# Mutating an antibody Fv against a Gordonia protein

The target was a pyridoxamine 5'-phosphate oxidase family protein from Gordonia.

Target sequence: MALTKPEREAFLSEPHVAALSVEAEPGRAPLTVPVWYQYEPGGRPWLLTGTESRKLQLIRTAGRFTLMVDEVSPRLMYVAVSGDAVDMVPGTRGDLQEMAARYLPPQAVDPYVEMAEKDHGPQTKLFLEPKQWVSLDLGAL

Starting Fv: VH: QVQLVQSGAEVKKPGASVKVSCKAFGYTFTDYFIHWVRQAPGQGLEWVGWINPRYGKTNYAQKFQGRVTMTRDTSISTAYMELSRLRSDDTAVYYCARGAIKPFILDIWGQGTMVTVSS VL: DIQMTQSPSSVSASVGDRVTIACRASESIDTDLNWYQQRPGKAPQLLIYAADILQSGVPSRFSGSGSGTDFTLTINSLQPEDFATYYCQQREDYPFTFGGGTKLEIK

Predicted structure:
Amino acid sequence: MALTKPEREAFLSEPHVAALSVEAEPGRAPLTVPVWYQYEPGGRPWLLTGTESRKLQLIRTAGRFTLMVDEVSPRLMYVAVSGDAVDMVPGTRGDLQEMAARYLPPQAVDPYVEMAEKDHGPQTKLFLEPKQWVSLDLGAL
Amino acid sequence: QVQLVQSGAEVKKPGASVKVSCKAFGYTFTDYFIHWVRQAPGQGLEWVGWINPRYGKTNYAQKFQGRVTMTRDTSISTAYMELSRLRSDDTAVYYCARGAIKPFILDIWGQGTMVTVSS
Amino acid sequence: DIQMTQSPSSVSASVGDRVTIACRASESIDTDLNWYQQRPGKAPQLLIYAADILQSGVPSRFSGSGSGTDFTLTINSLQPEDFATYYCQQREDYPFTFGGGTKLEIK
């Protein structure tokens, strides 16, 4: 049973680790890797990635990508959203703090942000303009 | 037995705030959404918003945006709804309700909390 | 906002009667419709979800039907405990609006 629009948006708003999928060169399977993302219902998901990362290079070439999140307990369900890659801008420390706070315990946020700024290269903040949704709810386990 | 138990009736003056509590029993509180729905005397039901207790995410009907705040304390399995800048037309019974497996189907309801706003 | 219109606003009926209550959405809501029963002085209780699926413990004399914009709740062979107010609610889009209610009274 597919989710309603509010149901799939509420699920995507939770800090699940997403599978990002983007088409690769002809003859190769899509690149699929885990990512953190931020999402508010009705809006555009966004993520941070290294400005020179392979995933960003492929996204620039393809102009589109998919995010998929799932859960097994307490509900067996998934949501995938696909669309256009839009609004690639330089990522900021504030973006990094927001993302870390979404996924990490409060006490781990500042150490992570300091490590990331020190050890990572430039980051790009990338938005997804949703075009298609696929979802399934198989009920409680 | 699964149930939601709400705090007692409140009488407030216009301009004040009210905070209603909703304590969950008999199930894992963080697994299910909590919705708030109100009913003015002799009137129908009106959806106010929801909170996801696991993550603290909320969504409010636009009508209440800026005046309502929904929170929770997972250590005591309790959800809260605070409504500020009260008006006489906020007089209503306020219900909390649990979202089912499909989180926007309201399968278990609290007994309701009467909030009376009068000058 | 999706407007939910219930009709009739009230109905008088006798024990044993068959009653049909209508709910109409201002735009398509597929089957994303719930029905609730509210007895006097009590909280609402879920009867039906997804337009036609009975909640666990709901008597089989209740049935729901419809998709898109037009929905129906039917009660076969009314019992004394069925005299209550019935509300539909859509869950297709925010805000999750309710119908105005249908009060079922004893004749």
């Amino acid at each position: 049973m597919a989710l309603t629009k509010p149901e799939r948006e509420a699920f995507l708003s939770e800090p699940h680790v997403a599978a990002l999928s983007v088409e690769a060169e002809p003859g190769r399977a899509p690149l699929t890797v885990p990512v953190w993302y931020q999402y508010e219902p009705g809006g555009r998901p966004w993520l941070l990635t290294g400005t020179e990362s392979r995933k960003l290079q492929l996204i620039r070439t393809a102009g589109r990508f998919t995010l998929m999140v799932d859960e097994v307990s307490p509900r067996l369900m998934y949501v995938a959203v696909s669309g256009d890659a839009v609004d690639m801008v330089p990522g900021t420390r504030g973006d990094l703090q927001e993302m870390a706070a979404r996924y990490l315990p409060p006490q781990a946020v500042d150490p992570y942000v300091e490590m990331a700024e020190k050890d990572h290269g430039p980051q790009t903040k990338l938005f997804l303009e949703p075009k298609q949704w696929v979802s399934l709810d198989l009920g409680a386990l | 037995q699964v149930q939601l138990v709400q705090s007692g009736a409140e009488v407030k003056k216009p301009g004040a705030s009210v905070k209603v509590s909703c304590k969950a029993f008999g199930y894992t509180f963080t697994d299910y959404f909590i919705h708030w729905v109100r009913q003015a005397p002799g009137q129908g039901l009106e959806w106010v918003g929801w909170i996801n207790p696991r993550y603290g995410k909320t969504n409010y009907a636009q009508k209440f945006q800026g005046r309502v705040t929904m929170t929770r304390d997972t250590s005591i399995s309790t959800a809260y709804m605070e409504l500020s800048r009260l008006r006489s037309d906020d007089t209503a019974v306020y219900y909390c309700a649990r979202g089912a497996i499909k989180p926007f189907i309201l399968d278990i309801w609290g007994q309701g909390t009467m909030v009376t706003v009068s000058s | 906002d999706i407007q939910m219109t219930q009709s009739p606003s009230s109905v008088s009926a006798s024990v044993g009667d068959r009653v049909t209550i209508a709910c109409r959405a201002s735009e398509s809501i597929d089957t994303d419709l719930n029905w609730y029963q509210q007895r006097p002085g009590k909280a609402p209780q879920l009867l039906i979800y997804a337009a036609d699926i009975l909640q666990s413990g709901v008597p089989s004399r209740f049935s729901g039907s419809g998709s898109g914009t037009d929905f129906t709740l039917t009660i076969n062979s009314l019992q004394p405990e069925d005299f209550a107010t019935y509300y539909c609610q859509q869950r297709e889009d925010y805000p999750f609006t309710f119908g105005g209610g249908t009060k079922l009274e004893i004749k």

All structures, and all judgements of whether binding rose, fell or held, were computed rather than measured.

## CDR-H3 and the light-chain loops

The first mutant combined H:K102S with L:D32N (H: and L: mark the sequentially numbered heavy and light chains; target residues have no prefix). H:K102, in CDR-H3, had lain against M1 and formed a salt bridge with D137, while L:D32, in CDR-L1, had touched T4. So edited, the Fv was predicted to bind more strongly, and both mutations were kept. The serine hydrogen-bonded to E7, the asparagine still touched T4, and H:P103 reached R75. A small polar side chain may have fitted better than lysine, although neither mutation was tested alone.

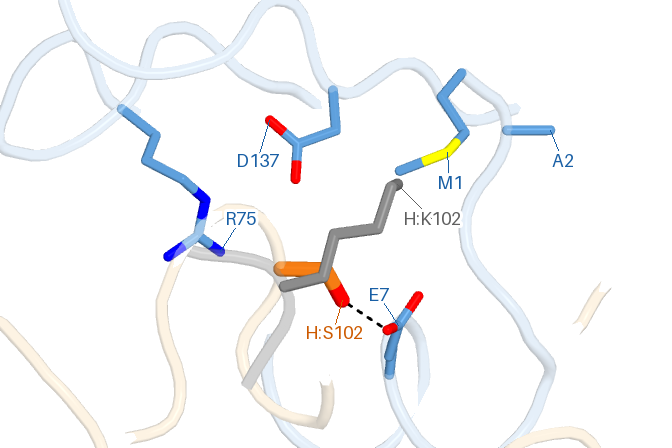
H:K102S beside M1, E7, R75 and D137, with the old side chain gray, the new one orange and target residues blue. In every panel, a dashed line is a polar contact in that particular model; the description keeps to bonds found in a majority of the models.

Next, L:F96M replaced a CDR-L3 ring that had rested on P6. Upon this mutation, the complex was predicted to form less readily, so phenylalanine stayed. Methionine still touched P6, and although contacts appeared elsewhere, H:P103 lost R75. A flat aromatic face probably suited the proline ring better than a flexible chain did.

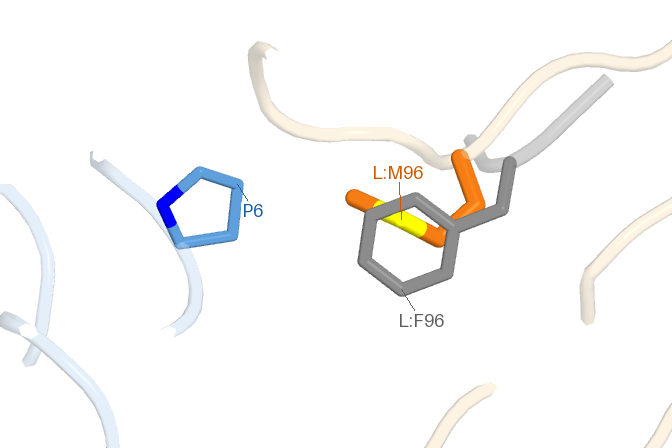
L:F96M beside P6.

H:F104H was then paired with L:E92D. H:F104, in CDR-H3, had packed against P6 and E7, whereas L:E92, in CDR-L3, had only grazed T4, K5 and P6. The pair appeared to leave computed affinity far lower and was discarded. No reliable pose emerged. Exchanging a hydrophobic ring for a smaller, polar one was a plausible cause, but L:E92D could have contributed.

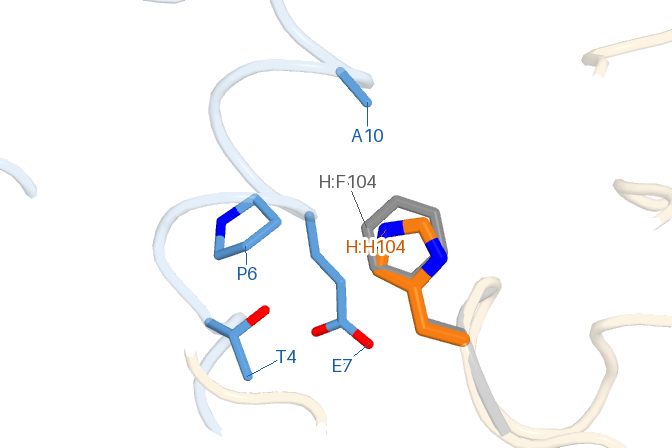
H:F104H with T4, P6, E7 and A10.

Another mutant, H:F104K with L:F96M, replaced both phenylalanines that had touched P6. It was predicted to bind far less strongly than the best design so far and was dropped. It could not be placed with confidence. Because L:F96M alone had cost less, putting a charge in place of the H:F104 ring probably added to the damage.

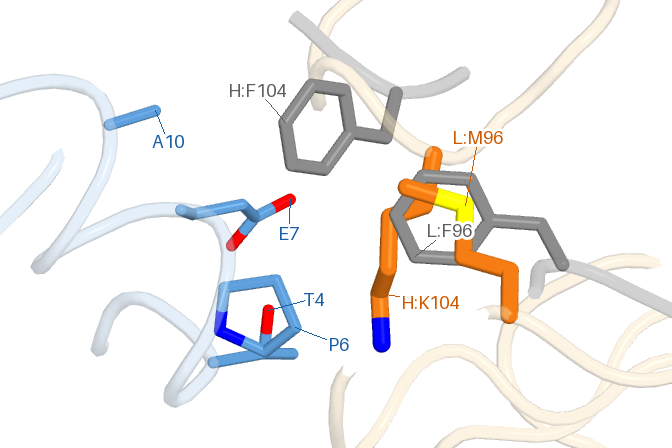
H:F104K and L:F96M with T4, P6, E7 and A10.

H:I101Q altered a CDR-H3 residue that, at this stage, only brushed R75 and D137. With glutamine, the modelled complex formed more readily, and this became the best design so far. H:Q101 packed against F11 and M77, while neighbouring H:S102 gained contact with L3, a hydrogen bond to D137 and a backbone hydrogen bond with R75. The loop seemed to have settled differently, outweighing lost contacts between H:P103 and R75 and between L:R91 and T4.

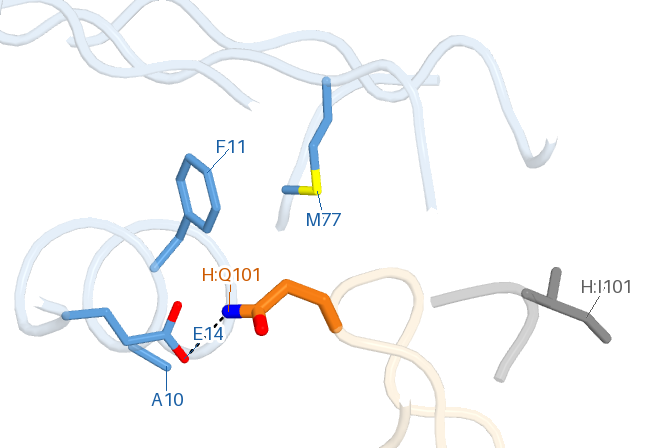
H:I101Q among A10, F11, E14 and M77, with the old binder laid onto the new pose.

## CDR-H2 and the rim around CDR-H3

H:K57I, H:A100P and L:E92D were tried together. H:K57, in CDR-H2, had touched S13 and lain near the like charge of R102; H:A100 had skimmed R75, and L:E92 had skimmed T4 and P6. Predicted affinity stayed about where it was, and the mutant was not adopted. Isoleucine met E14, while proline and aspartate remained marginal. H:F104 gained A10 and L:D93 paired with K5, but H:S102 lost L3. The tolerance of L:E92D here pointed to H:F104H as the likelier cause of the earlier loss.

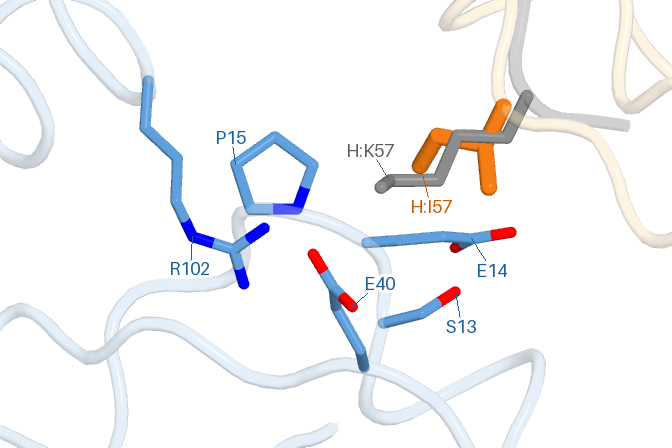
H:K57I near S13, E14, P15, E40 and R102.

The next mutant carried H:Q101H, L:Y49F and L:D93E. The glutamine had packed against F11 and M77, framework residue L:Y49 had made no lasting contact, and L:D93 had grazed P6. This Fv was expected to bind about as strongly, and the best design so far stood. Histidine retained both contacts and hydrogen-bonded to E14, while the new light-chain residues hardly reached the target. The site apparently accepted a polar ring, though the added bond brought no clear net gain.

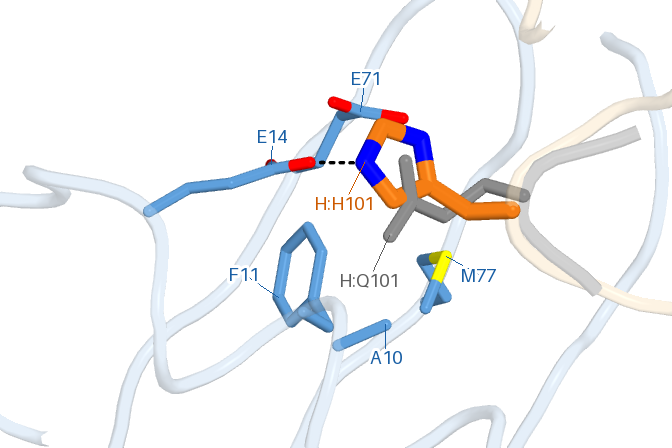
H:Q101H among A10, F11, E14, E71 and M77.

H:R54E reversed the charge of a CDR-H2 residue that had formed a salt bridge with E71. Upon this reversal, the complex was predicted to form about as readily, and arginine was retained. Glutamate found no stable partner. The bridge was probably worth little, as is common for ion pairs exposed to water.

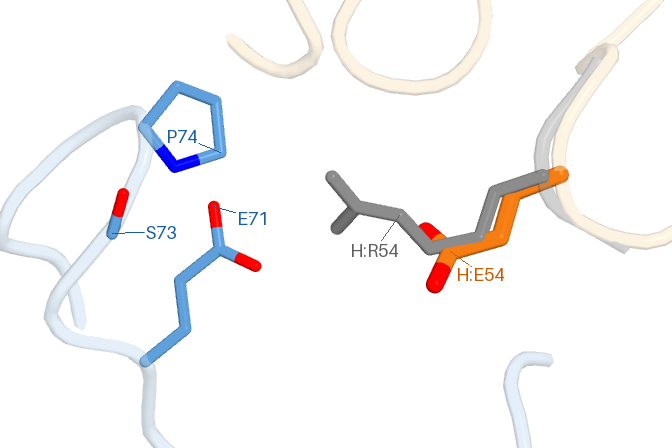
H:R54E near E71, S73 and P74.

H:Q101I, accompanied by L:T31N, restored isoleucine where glutamine had touched F11 and M77; L:T31, in CDR-L1, had had no regular partner. These mutations seemed to leave modelled affinity lower and were rejected. The asparagine likewise made no lasting contact, isoleucine only brushed M1, R75, D137 and G139, and packing on S13 and L3 disappeared elsewhere. In this version of the loop, isoleucine apparently failed to reach F11 and M77.

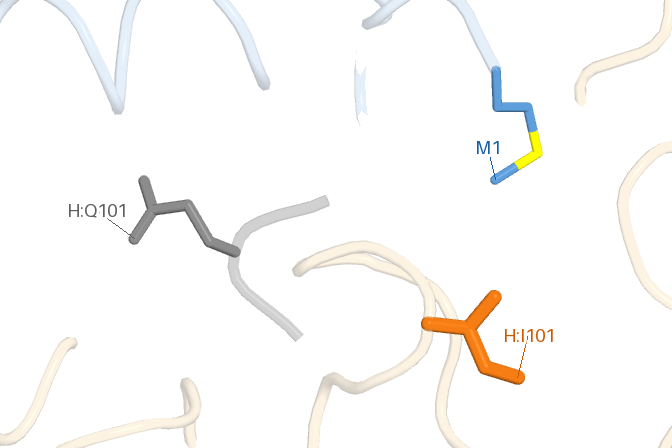
H:Q101I near M1, with the old binder laid onto the new pose.

## Contacts along the target's N-terminal helix

H:Y55L, H:S102D and L:R91K changed three loops at once. H:Y55, in CDR-H2, had covered E14 and P15; H:S102 had bonded with E7, D137 and R75; and L:R91 had formed a salt bridge with E7. The resulting Fv was predicted to bind far less strongly and was set aside. It had no dependable pose. Aspartate between the acidic E7 and D137 would probably have been repelled, but its share of the loss could not be separated.

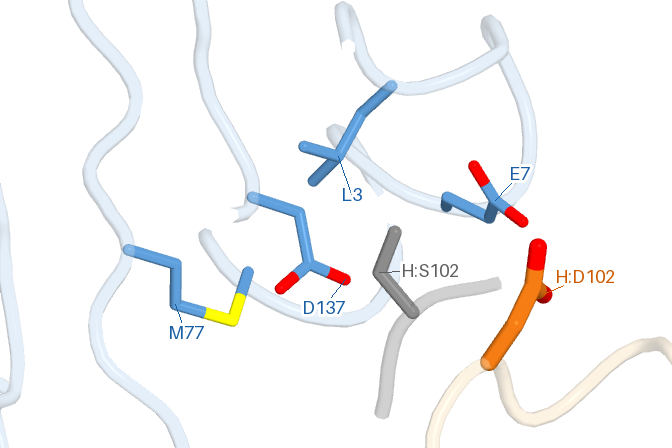
H:S102D with L3, E7, M77 and D137.

H:Y55L was also combined with L:F96V, replacing the ring on E14 and P15 and a ring on P6. With both mutations, the complex was expected to form far less readily, and neither was kept. No convincing arrangement was found. Smaller, branched side chains may have been poor substitutes for aromatic faces against the two prolines.

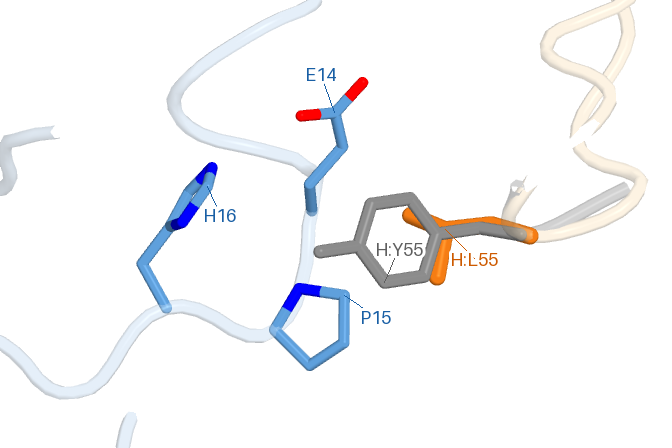
H:Y55L near E14, P15 and target residue H16, with the mutant laid onto the earlier design's pose.

H:F33N, H:P103E and L:Y49G followed. H:F33, in CDR-H1, had lightly touched E14, H:P103 had skirted E7, R75 and D137, and L:Y49 had lacked a steady contact. Computed affinity came out far lower, and the mutant was abandoned. Its pose was uncertain, and the slight former contacts did not explain the loss. Glutamate near two acids, or weakened support for the loops, might have been responsible.

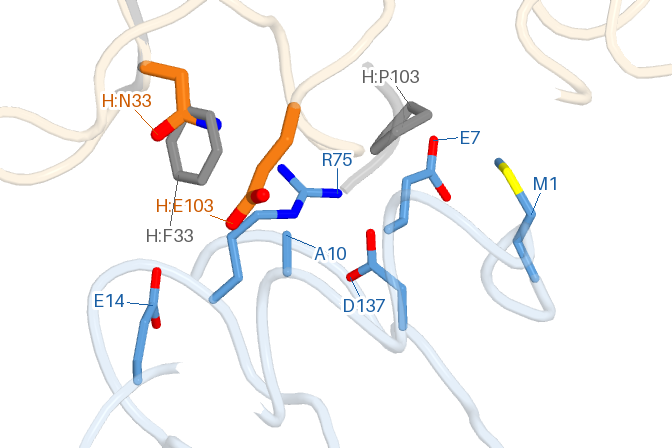
H:P103E and H:F33N near E7, A10, E14, R75 and D137, with the mutant laid onto the earlier design's pose.

L:R91L, made alone, replaced the CDR-L3 arginine that had paired with E7. With leucine, the Fv was predicted to bind less strongly, so arginine remained. Leucine merely grazed T4 and P6, and contacts gained elsewhere did not compensate. Unlike the bridge to E71, this one appeared to matter.

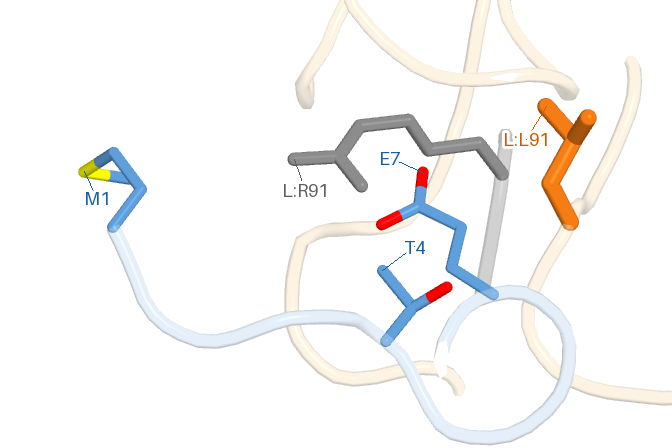
L:R91L with M1, T4 and E7.

## The heavy-chain loops across the helix

H:K57I, H:A100P and H:Q101I were then combined. The lysine had touched S13 near R102, the alanine had skimmed R75, and the glutamine had rested on F11 and M77. Upon these mutations, the modelled complex formed more readily, and all three entered the best design so far. H:I101 now packed against A10, F11 and M77, while H:I57 kept S13 without placing a positive charge near R102. H:W50 gained P41, H:F104 gained A10 and L:D93 paired with K5, although packing on L3 and T4 was lost. H:P100 made no lasting contact, but its rigid ring may have shaped the loop so that isoleucine reached the patch it had previously missed. No mutant isolated that effect.

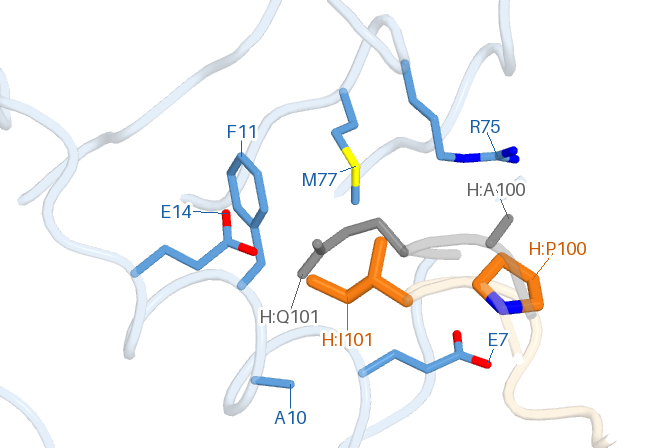
H:Q101I and H:A100P with E7, A10, F11, E14, R75 and M77.

On that background came H:F33I, H:Y55K and H:S102T. H:F33 had by then packed against A10, H:Y55 had covered E14 and P15, and H:S102 had bonded with E7, D137 and R75. The combination appeared to leave predicted affinity far lower and was not retained. No trustworthy pose resulted. Loss of the two rings, or crowding by threonine's extra methyl group, could have been the cause.

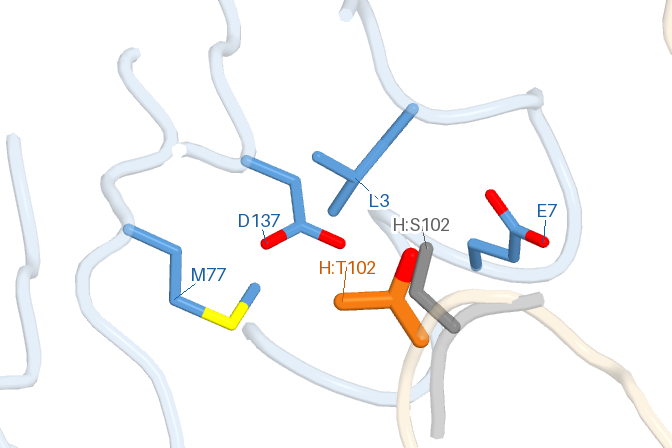
H:S102T with L3, E7, M77 and D137.

## The assembled interface

The best design overall carried H:K57I, H:A100P, H:K102S and L:D32N, with H:I101 restored to its starting identity. It was predicted to bind far better than the starting Fv, and its interface was modelled with moderate confidence.

Final Fv: VH: QVQLVQSGAEVKKPGASVKVSCKAFGYTFTDYFIHWVRQAPGQGLEWVGWINPRYGITNYAQKFQGRVTMTRDTSISTAYMELSRLRSDDTAVYYCARGPISPFILDIWGQGTMVTVSS VL: DIQMTQSPSSVSASVGDRVTIACRASESIDTNLNWYQQRPGKAPQLLIYAADILQSGVPSRFSGSGSGTDFTLTINSLQPEDFATYYCQQREDYPFTFGGGTKLEIK

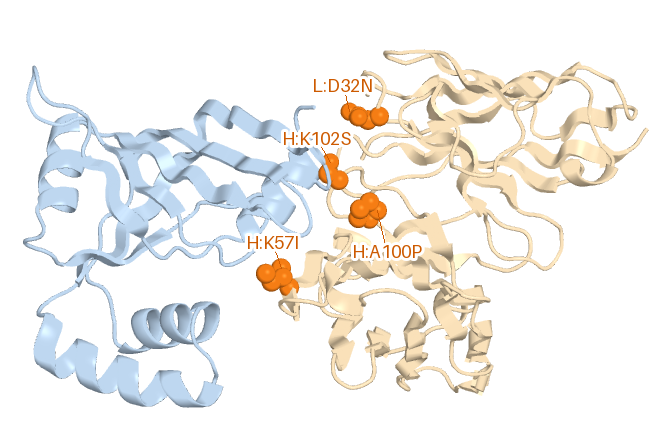
The whole final complex, with the target pale blue, the binder pale orange and side chains that differ from the start as orange spheres.

The predictions favored aromatic side chains along the target's N-terminal helix and the loop after it: H:F104 and L:F96 around P6, and H:Y55 over E14 and P15. L:Y94, H:F33 and H:W50 extended this surface, although only L:F96 among these rings was tested alone. The acidic E7 was best served by a positive partner at L:R91 and a small, neutral hydrogen-bond donor at H:S102, which also reached D137. The F11 and M77 patch accepted glutamine or histidine in place of H:I101, while isoleucine itself did best in company with H:P100 and H:I57.

The predictions argued against replacing the aromatic rings, removing the charge of L:R91 or, on the less direct evidence of combined mutations, bringing acids near E7 and D137. Peripheral positions such as H:R54 and L:D93 tolerated the substitutions tried but offered no evident gain.